Mutating an antibody against a 4Fe-4S dicluster protein

The antibody covered a patch of loops and short helices on a 4Fe-4S dicluster domain-containing protein from uncultured Roseibium sp. Part of this surface was nonpolar, made of valine, proline, isoleucine, methionine and cysteine, and part was acidic, with a tyrosine among its carboxylates.

Target sequence: MTLVITSTCIDVKDGVCTTVCPVDCIYEGERMFYIHPTECIECGMCESICPVDAIRYADEVEDEQRPFLALNEAAFLGGSGTVEEPGGWKKGDKPLKDPDELSVLVKRYSKEEVV

Starting antibody Fv: VH: EVQLVESGGGVVQPGGSLRLSCVASGFTFSDYNMNWVRQAPGKGLEWVAFVRNKRNLKYYAESVRGRFTISRDDSKNTVFLQMDSLRPEDTAIYYCAKESFLEGPDRLTPLMDHWGQGTLVTVSS VL: QSALTQPASVSGSPGQSITISCTGTSSDTGLFFYLSWYRQHPGEAPKAIIFDVSSRPSGISNRFSGSKFGNTASLTISGLQAEDEADYYCAAHLSDRNRLFGGGTKVTVL

A model of the two together, with the target as the first chain:
């Protein structure tokens, strides 16, 4: 069980969540931040402070945001296809590569209400 | 000046119900998380319930889960605690507390930085 | 099985320093993320005096200091005064779903 970053972080990347994480398990990606699924201790402070309300406990993610459960894990898959544990994020670290699935999700959320 | 004023306490029989209110002033209520914390006579502090600002997320201590419901009305600057199926062990002073994030040495840190004076709930026959 | 253990009471004479301990279990090293201390005078609400192990909120005397070593946090009151007679609680924010207070320590000024 973990916390998960969802759609409102995309292209916002506020980053205040990293300032409260006691285990540094929130990693910068290219277009959003990602929470490591096994380094996270579920303290919830990142959810409480996020100004764009992007973060959820995994068991409380809305149905339409559930693809982000797999997306946050996917950001940590190495060439071996297993979840790698980088050992913590520090400001200035090279951003993780966004999972390819992010571009699909971005299309879903950029599909305008201008219909 | 920040003020939190609890009300709604009283004497009730086991199995009864009470609804506590906490009216806030002196800060932008909708920007802050709120908690209920109780203290049985002669005993220590026990966290009871939490409600998030701006989103309807609620969490409870295991001892009250399924019996108590926290809620908030931001238009009235009020947090509520509905207490059902009351038991003698629920006898306590109930405080509401405002939660802020303060800058610590390494990171922002949550703190219950303002408390009301409490309201007494007595559950006995 | 998270718990914060405090001594039931501590006493000291005016002008002395006293220390109140707050110990988690050996498996609970994460309990001291976001550790705070509250003071409660008789008949009054608790008041925050220390946050983040060692920081003081605005208006709290520098006679109050906090520290941590291993699974034990400590609150030290230097230059003990009669007004310091109160109950003191450590608190840990385990998660938004679970917050924990120590059992409390009664401080008596002799």
């Amino acid at each position: 069980m973990t916390l998960v970053i969802t759609s409102t972080c995309i292209d916002v990347k506020d980053g205040v969540c990293t300032t409260v994480c006691p285990v540094d398990c929130i990693y910068e990606g290219e277009r959003m931040f990602y929470i490591h699924p096994t380094e996270c201790i579920e303290c919830g402070m990142c959810e409480s402070i996020c100004p764009v309300d992007a973060i959820r406990y995994a068991d409380e993610v809305e149905d339409e945001q559930r693809p982000f459960l797999a997306l946050n894990e996917a950001a940590f898959l190495g060439g071996s296809g297993t979840v790698e544990e980088p050992g913590g994020w520090k400001k200035g670290d090279k951003p993780l590569k966004d999972p390819d699935e992010l571009s699909v999700l971005v299309k879903r959320y950029s599909k305008e209400e201008v219909v | 000046e920040v003020q939190l004023v609890e009300s709604g306490g009283g004497v009730v029989q086991p199995g009864g119900s009470l609804r506590l209110s906490c009216v806030a002033s002196g800060f932008t209520f909708s920007d802050y998380n709120m908690n209920w914390v109780r203290q049985a006579p002669g005993k220590g502090l026990e966290w009871v319930a939490f409600v998030r600002n701006k989103r309807n997320l609620k969490y409870y201590a295991e001892s009250v889960r399924g019996r108590f419901t926290i809620s908030r009305d931001d238009s009235k600057n009020t947090v509520f605690l509905q207490m059902d199926s009351l038991r003698p062990e629920d006898t306590a002073i109930y405080y509401c507390a405002k939660e802020s994030f303060l800058e610590g040495p390494d990171r922002l840190t949550p703190l219950m930085d303002h408390w009301g004076q409490g309201t007494l709930v007595t559950v006995s026959s | 099985q998270s718990a914060l253990t405090q001594p039931a009471s501590v006493s000291g004479s005016p002008g002395q320093s006293i220390t109140i301990s707050c110990t988690g279990t050996s498996s609970d090293t994460g309990l001291f993320f976001y550790l705070s201390w509250y003071r409660q005078h008789p008949g009054e609400a608790p008041k925050a005096i220390i946050f983040d192990v060692s920081s003081r909120p605005s208006g709290i005397s520098n006679r109050f200091s906090g520290s941590k070593f291993g699974n034990t946090a400590s609150l030290t009151i230097s230059g003990l005064q009669a007004e310091d007679e109160a109950d003191y609680y450590c608190a840990a924010h385990l998660s938004d779903r679970n917050r924990l207070f120590g059992g409390g320590t009664k401080v008596t000024v002799l």

Numbering is sequential along each chain and follows no antibody scheme. Antibody residues are marked heavy or light, and the parent is the best design so far. All structures and binding effects here came from structure prediction, with nothing measured at the bench.

1. The first mutant changed heavy Arg52 to His and heavy Arg107 to Tyr, and the verdict was a large predicted loss. In the parent, heavy Arg52 in CDR-H2 formed salt bridges with target Glu47 and Asp53, while heavy Arg107 in CDR-H3 hydrogen-bonded to the backbone of target Cys21 and lay against Pro22. The mutant could not be placed reliably, and the two swaps could not be judged separately.

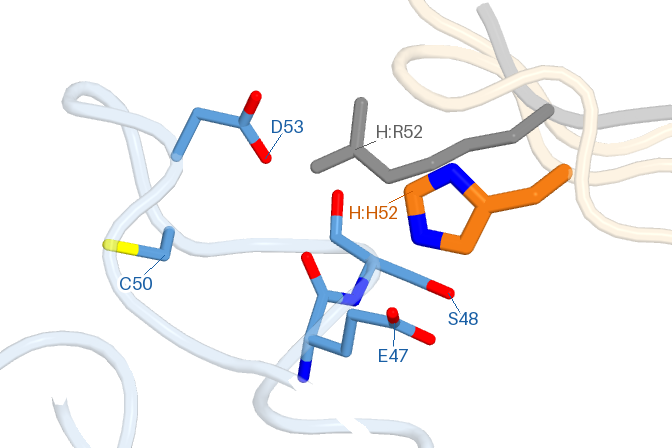
Heavy Arg52 to His near target Glu47, Ser48 and Asp53, with the old side chain gray, the new one orange and target residues blue. Here and below, any dashes link polar atoms that lie close in one sampled model; the text follows the consensus of the predictions, so the two can differ.

2. The predicted effect of heavy Arg52 to Tyr with heavy Leu108 to Asn, judged against the parent, was a large reduction in binding. Heavy Leu108 had made a backbone-to-backbone hydrogen bond with target Thr19, which Asn could in principle keep. No dependable pose emerged, but both mutants so far put a ring at heavy 52, which may have fitted poorly beside target Glu47 and Ser48.

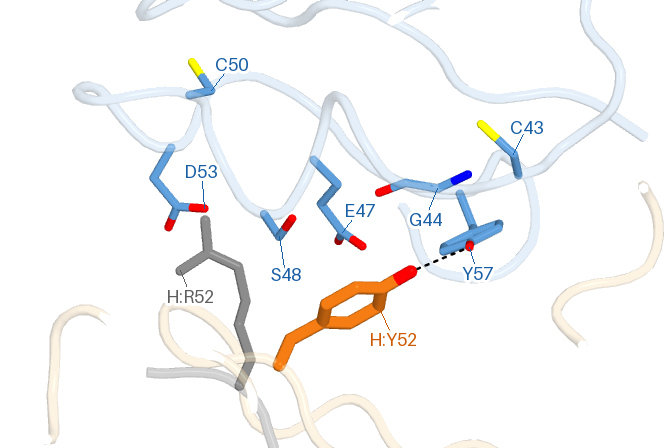
Heavy Arg52 to Tyr near target Glu47, Ser48, Asp53 and Tyr57.

3. With heavy Phe50 to Arg, light Tyr34 to Asp, light Ser95 to Val and light Arg97 to Val, modelled binding deteriorated. Heavy Phe50 had only grazed target Ser48, light Ser95 had touched target Cys43, and light Arg97 had paired with target Asp59 and Glu60. Light Tyr34 had covered target Pro22, Cys43 and Met45, plausibly a poor place to bury a carboxylate, although the new geometry was uncertain.

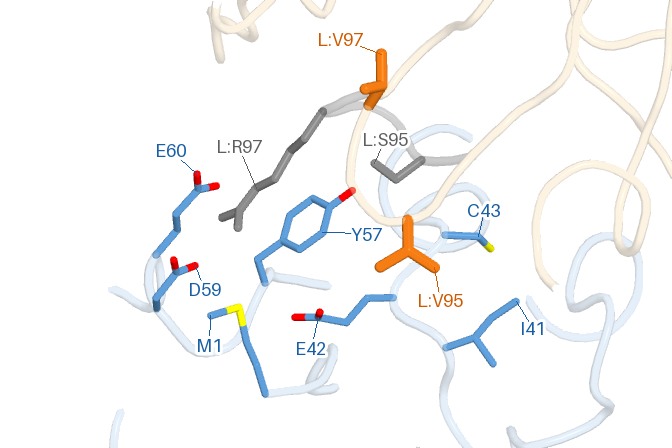
Light Arg97 to Val and Ser95 to Val, laid onto the parent's pose, near target Cys43, Tyr57, Asp59 and Glu60.

4. Light Tyr34 to Phe with light Ser95 to Gly was expected to leave binding about as it was. Without the hydroxyl, light 34 lost its hydrogen bond to the backbone of target Val20, but the ring stayed on Pro22 and Met45. Light Gly95 merely brushed target Cys43 and its neighbours. The hydrogen bond therefore looked dispensable, though neither swap was kept.

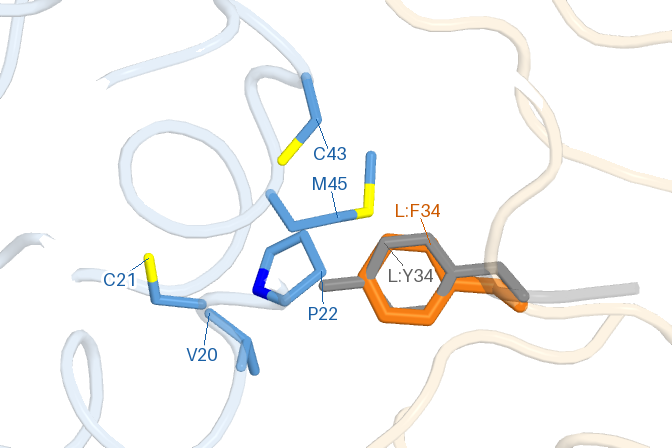
Light Tyr34 to Phe near target Val20, Pro22, Cys43 and Met45.

5. Heavy Arg55 to Tyr, light Leu94 to Val, light Ser95 to Phe and light Arg97 to Lys were flagged for a predicted loss of affinity. Tyr could not reproduce the salt bridges from heavy Arg55 to target Glu47 and Asp53. Light Leu94 had been peripheral and Lys kept the charge at light 97, but Phe may have crowded light 95 against target Cys43. Without a trustworthy pose, the cause remained open.

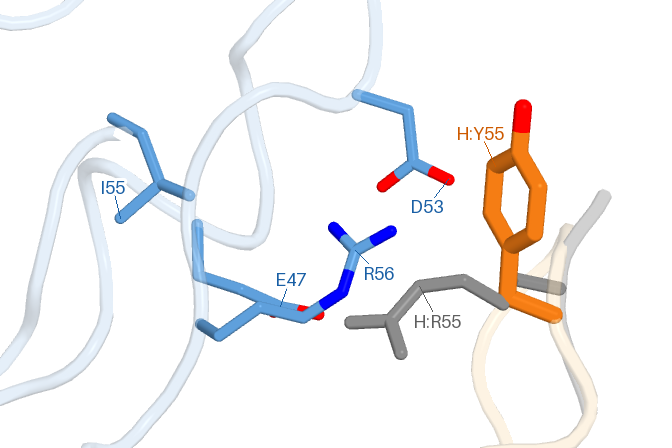
Heavy Arg55 to Tyr, laid onto the parent's pose, near target Glu47, Asp53 and Arg56.

6. For heavy Arg52 to Tyr, heavy Arg55 to Lys, light Phe33 to Leu and light Ser95 to Val, the computed verdict was a large loss. Both arginines had faced target Glu47 and Asp53, and light Phe33 had rested on target Pro22, Val23 and Ile41. The new contacts could not be read with confidence, but a ring at heavy 52 again accompanied a steep fall.

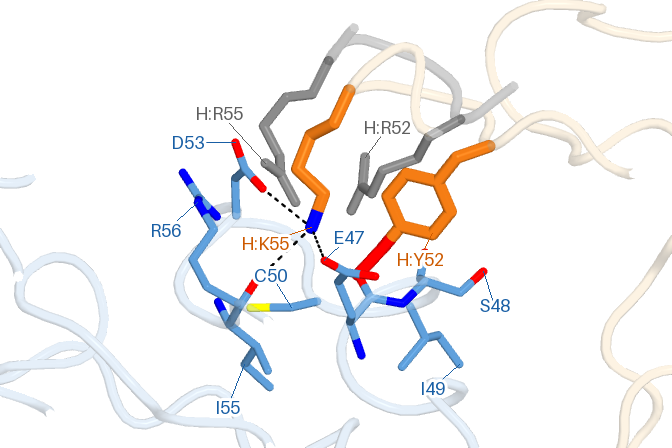
Heavy Arg52 to Tyr and Arg55 to Lys near target Glu47, Ser48, Asp53 and Arg56.

7. The effect of light His93 to Tyr with light Arg97 to Gly was a reduction in predicted binding. Within CDR-L3, light His93 had leaned on target Met45, and light Arg97 had lain against target Tyr57 while reaching Asp59 and Glu60. A larger ring might have crowded the methionine, or glycine might have loosened the loop, but no settled pose was available to decide.

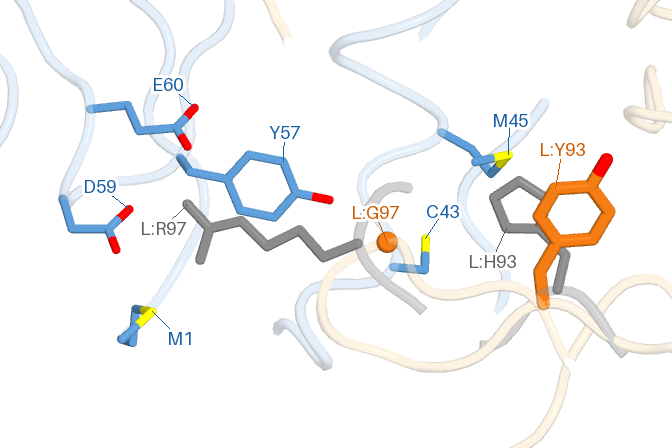
Light Arg97 to Gly and His93 to Tyr, laid onto the parent's pose, near target Met45, Tyr57, Asp59 and Glu60.

8. With light Gly30 to Arg and light Asp96 to Gln, modelled binding improved, and this mutant became the parent. Light Asp96 had held a negative charge close to target Glu47. Gln kept the hydrogen bonds to the target's Cys43 backbone and Ser48, added one to Glu47, and settled against Gly44 and Tyr57. Light Arg30 reached target Ile41, where glycine had made no lasting contact. Relief of charge repulsion was a likely contributor, though the swaps came together.

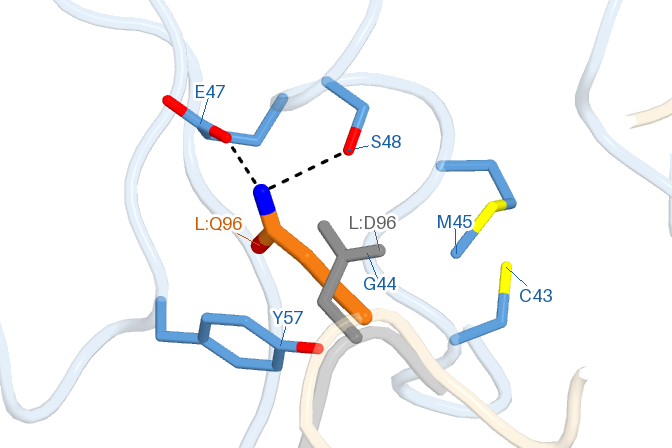
Light Asp96 to Gln near target Cys43, Gly44, Glu47, Ser48 and Tyr57.

9. Heavy Asn33 to Tyr, heavy Arg52 to Lys, heavy Leu108 to Ile and light Arg30 to Lys were expected to weaken binding. Heavy Tyr33 gained a hydrogen bond to the backbone of target Ser48, and light Lys30 stayed on target Ile41. However, heavy Lys52 bridged to target Glu47 without Asp53, and heavy Ile108 touched target Val20 instead of bonding to the Thr19 backbone. Heavy Phe101 also slipped off target Val20. The losses apparently outweighed the gains.

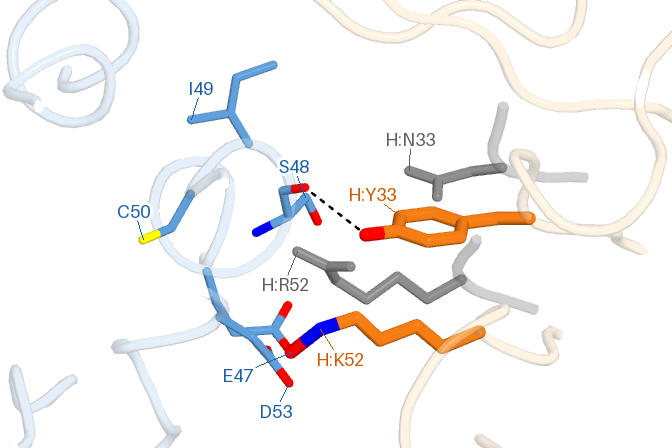
Heavy Arg52 to Lys and Asn33 to Tyr near target Glu47, Ser48 and Asp53.

10. Heavy Phe101 to Gly with light Arg97 to Ser was flagged for a large drop in predicted affinity. Heavy Phe101 had spread across target Val20, Met45, Ser48 and Ile49, and glycine offered nothing to cover that mostly greasy surface. Ser also lacked the charge of light Arg97. Losing the ring was a plausible cause, but the complex was too uncertain to confirm it.

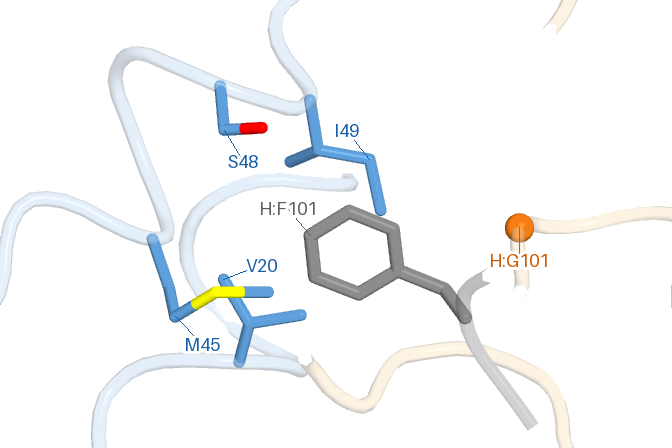
Heavy Phe101 to Gly near target Val20, Met45, Ser48 and Ile49.

11. For heavy Leu57 to Lys, light Phe33 to Tyr, light Ser55 to Thr and light Gln96 to Asn, the predicted verdict was neutral, and the parent stayed. Heavy Lys57 gained a salt bridge to target Glu60, while heavy Arg52 lost its bridge to target Glu47, perhaps an even trade. Light Tyr33 held target Pro22 and Ile41, and light 55 remained out of contact. Light Asn96 still hydrogen-bonded to target Glu47 and Ser48, suggesting that either amide suited the site.

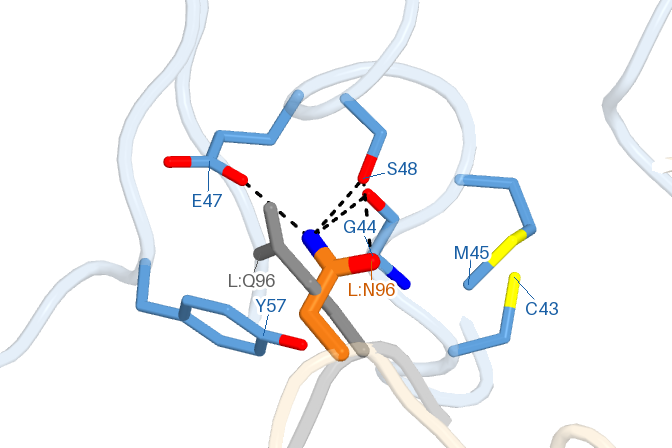
Light Gln96 to Asn near target Cys43, Gly44, Glu47, Ser48 and Tyr57.

12. Judged against the parent, heavy Phe101 to Leu with light Phe33 to Tyr reduced computed binding. Light Tyr33 kept the old ring's contacts, whereas heavy Leu101 held target Met45 and Ile49 but no longer reached Val20 or Ser48. Elsewhere, heavy Leu108 lost its bond to target Thr19, light Gln96 lost its bond to target Ser48, and light His93 left target Met45. The smaller side chain at heavy 101 probably unsettled the wider interface.

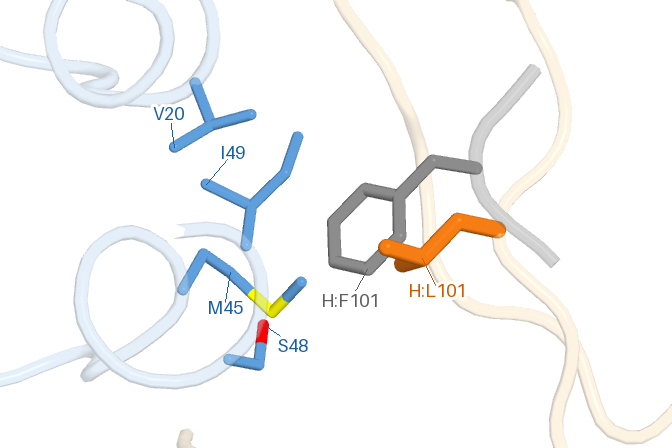
Heavy Phe101 to Leu near target Val20, Met45, Ser48 and Ile49.

13. With heavy Leu108 to Tyr and light Tyr34 to Phe, predicted binding improved, and both swaps were carried forward. Heavy Tyr108 engaged target Thr19 just as leucine had, backbone bond included. Light Phe34 gave up the bond to target Val20 and sat on Pro22, Cys43 and Met45. Unchanged heavy Lys54 newly reached target Pro51 and Asp53. The local contacts did not readily explain the gain, and the same light swap had been part of neutral mutant 4.

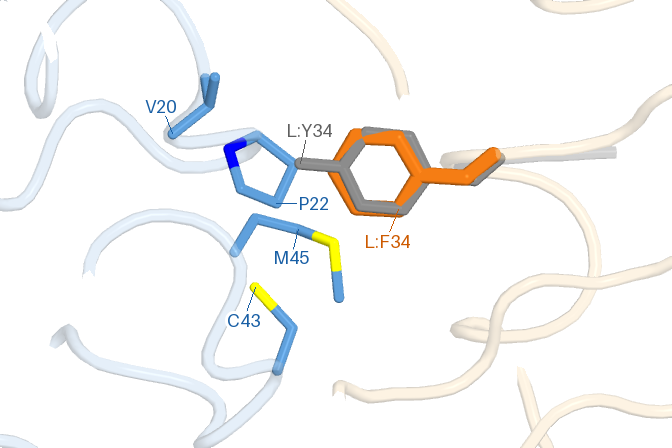
Light Tyr34 to Phe beside target Val20, Pro22, Cys43 and Met45.

14. Heavy Phe50 to Trp, Arg52 to Gly, Asp106 to Thr and Arg107 to Ile were expected to improve binding, and the mutant became the parent. Heavy Arg107 had by now touched only target Val20 and Pro22, while Ile lay along Thr19, Val20, Cys21 and Pro22, a natural match for a branched nonpolar side chain. Heavy Trp50 only skimmed target Ser48, and heavy Thr106 made no persistent contact. Heavy Gly52 abandoned the salt bridges, while heavy Leu57 met target Glu47 and heavy Lys54 shifted onto target Cys50 and Pro51. Those bridges were thus dispensable here, perhaps because the new packing compensated.

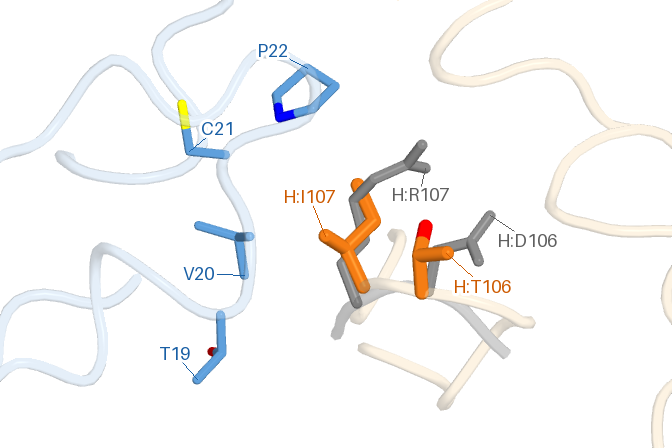
Heavy Arg107 to Ile and Asp106 to Thr near target Thr19, Val20, Cys21 and Pro22.

15. Light Arg30 to Asn with light Arg97 to Gln registered as little change in predicted affinity and was not kept. Light Asn30 still touched target Ile41. Light Gln97 lost the contact with target Tyr57 and the salt bridges to Asp59 and Glu60. Those charge pairs apparently added little, which made their loss a weak explanation for mutants 3, 7 and 10.

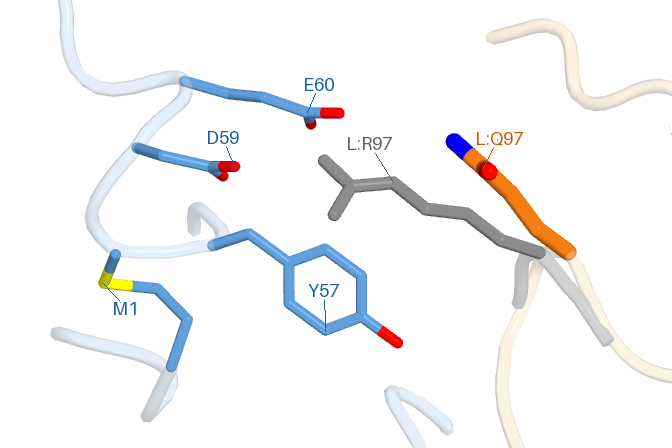
Light Arg97 to Gln near target Tyr57, Asp59 and Glu60.

16. For light Phe34 to Tyr with light Gln96 to Asp, both returns to starting residues, the verdict was a large predicted loss. Light Tyr34 recovered its bond to target Val20 and kept its packing, but light Asp96 lost all steady contact. Heavy Tyr59 also lost its hydrogen bond to target Glu60, and light Arg30 left target Ile41. Repulsion between the restored carboxylate and target Glu47 seemed the likeliest cause.

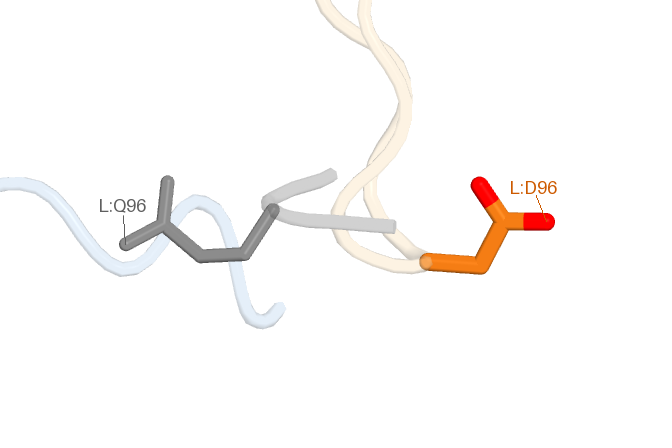
Light Gln96 to Asp, with the parent laid onto the mutant's pose and no target residue close enough to draw.

The best design overall was mutant 14, with a confidently modelled interface and far better predicted binding than the start. It carried heavy Trp50, Gly52, Thr106, Ile107 and Tyr108, together with light Arg30, Phe34 and Gln96.

Final sequence: VH: EVQLVESGGGVVQPGGSLRLSCVASGFTFSDYNMNWVRQAPGKGLEWVAWVGNKRNLKYYAESVRGRFTISRDDSKNTVFLQMDSLRPEDTAIYYCAKESFLEGPTIYTPLMDHWGQGTLVTVSS VL: QSALTQPASVSGSPGQSITISCTGTSSDTRLFFFLSWYRQHPGEAPKAIIFDVSSRPSGISNRFSGSKFGNTASLTISGLQAEDEADYYCAAHLSQRNRLFGGGTKVTVL

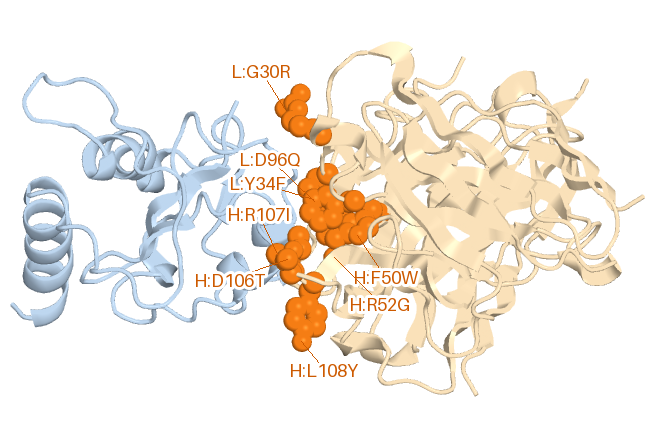
The final complex, with the target pale blue, the antibody pale orange and side chains that differ from the start as orange spheres.

The predictions favored broad coverage of the target's nonpolar surface. That meant an aromatic ring at heavy 101 over target Val20, Met45 and Ile49, and rings at light 33 and 34 around target Pro22, where hydroxyls seemed unnecessary. Heavy Pro110 and light His93 completed the cover of target Met45. Ile at heavy 107 and Tyr at heavy 108, with its backbone bonded to target Thr19, were also favored, although each arrived with other swaps.

On the acidic side, the predictions favored a neutral amide at light 96, hydrogen-bonded to target Cys43 and Ser48, while heavy Tyr59 bonded to target Glu47 and Glu60. Salt bridges from heavy 52 and light 97 could be given up in suitable combinations. The things to avoid, all inferred from combined swaps, were a carboxylate at light 96 or probably light 34, a smaller side chain at heavy 101, and a ring at heavy 52.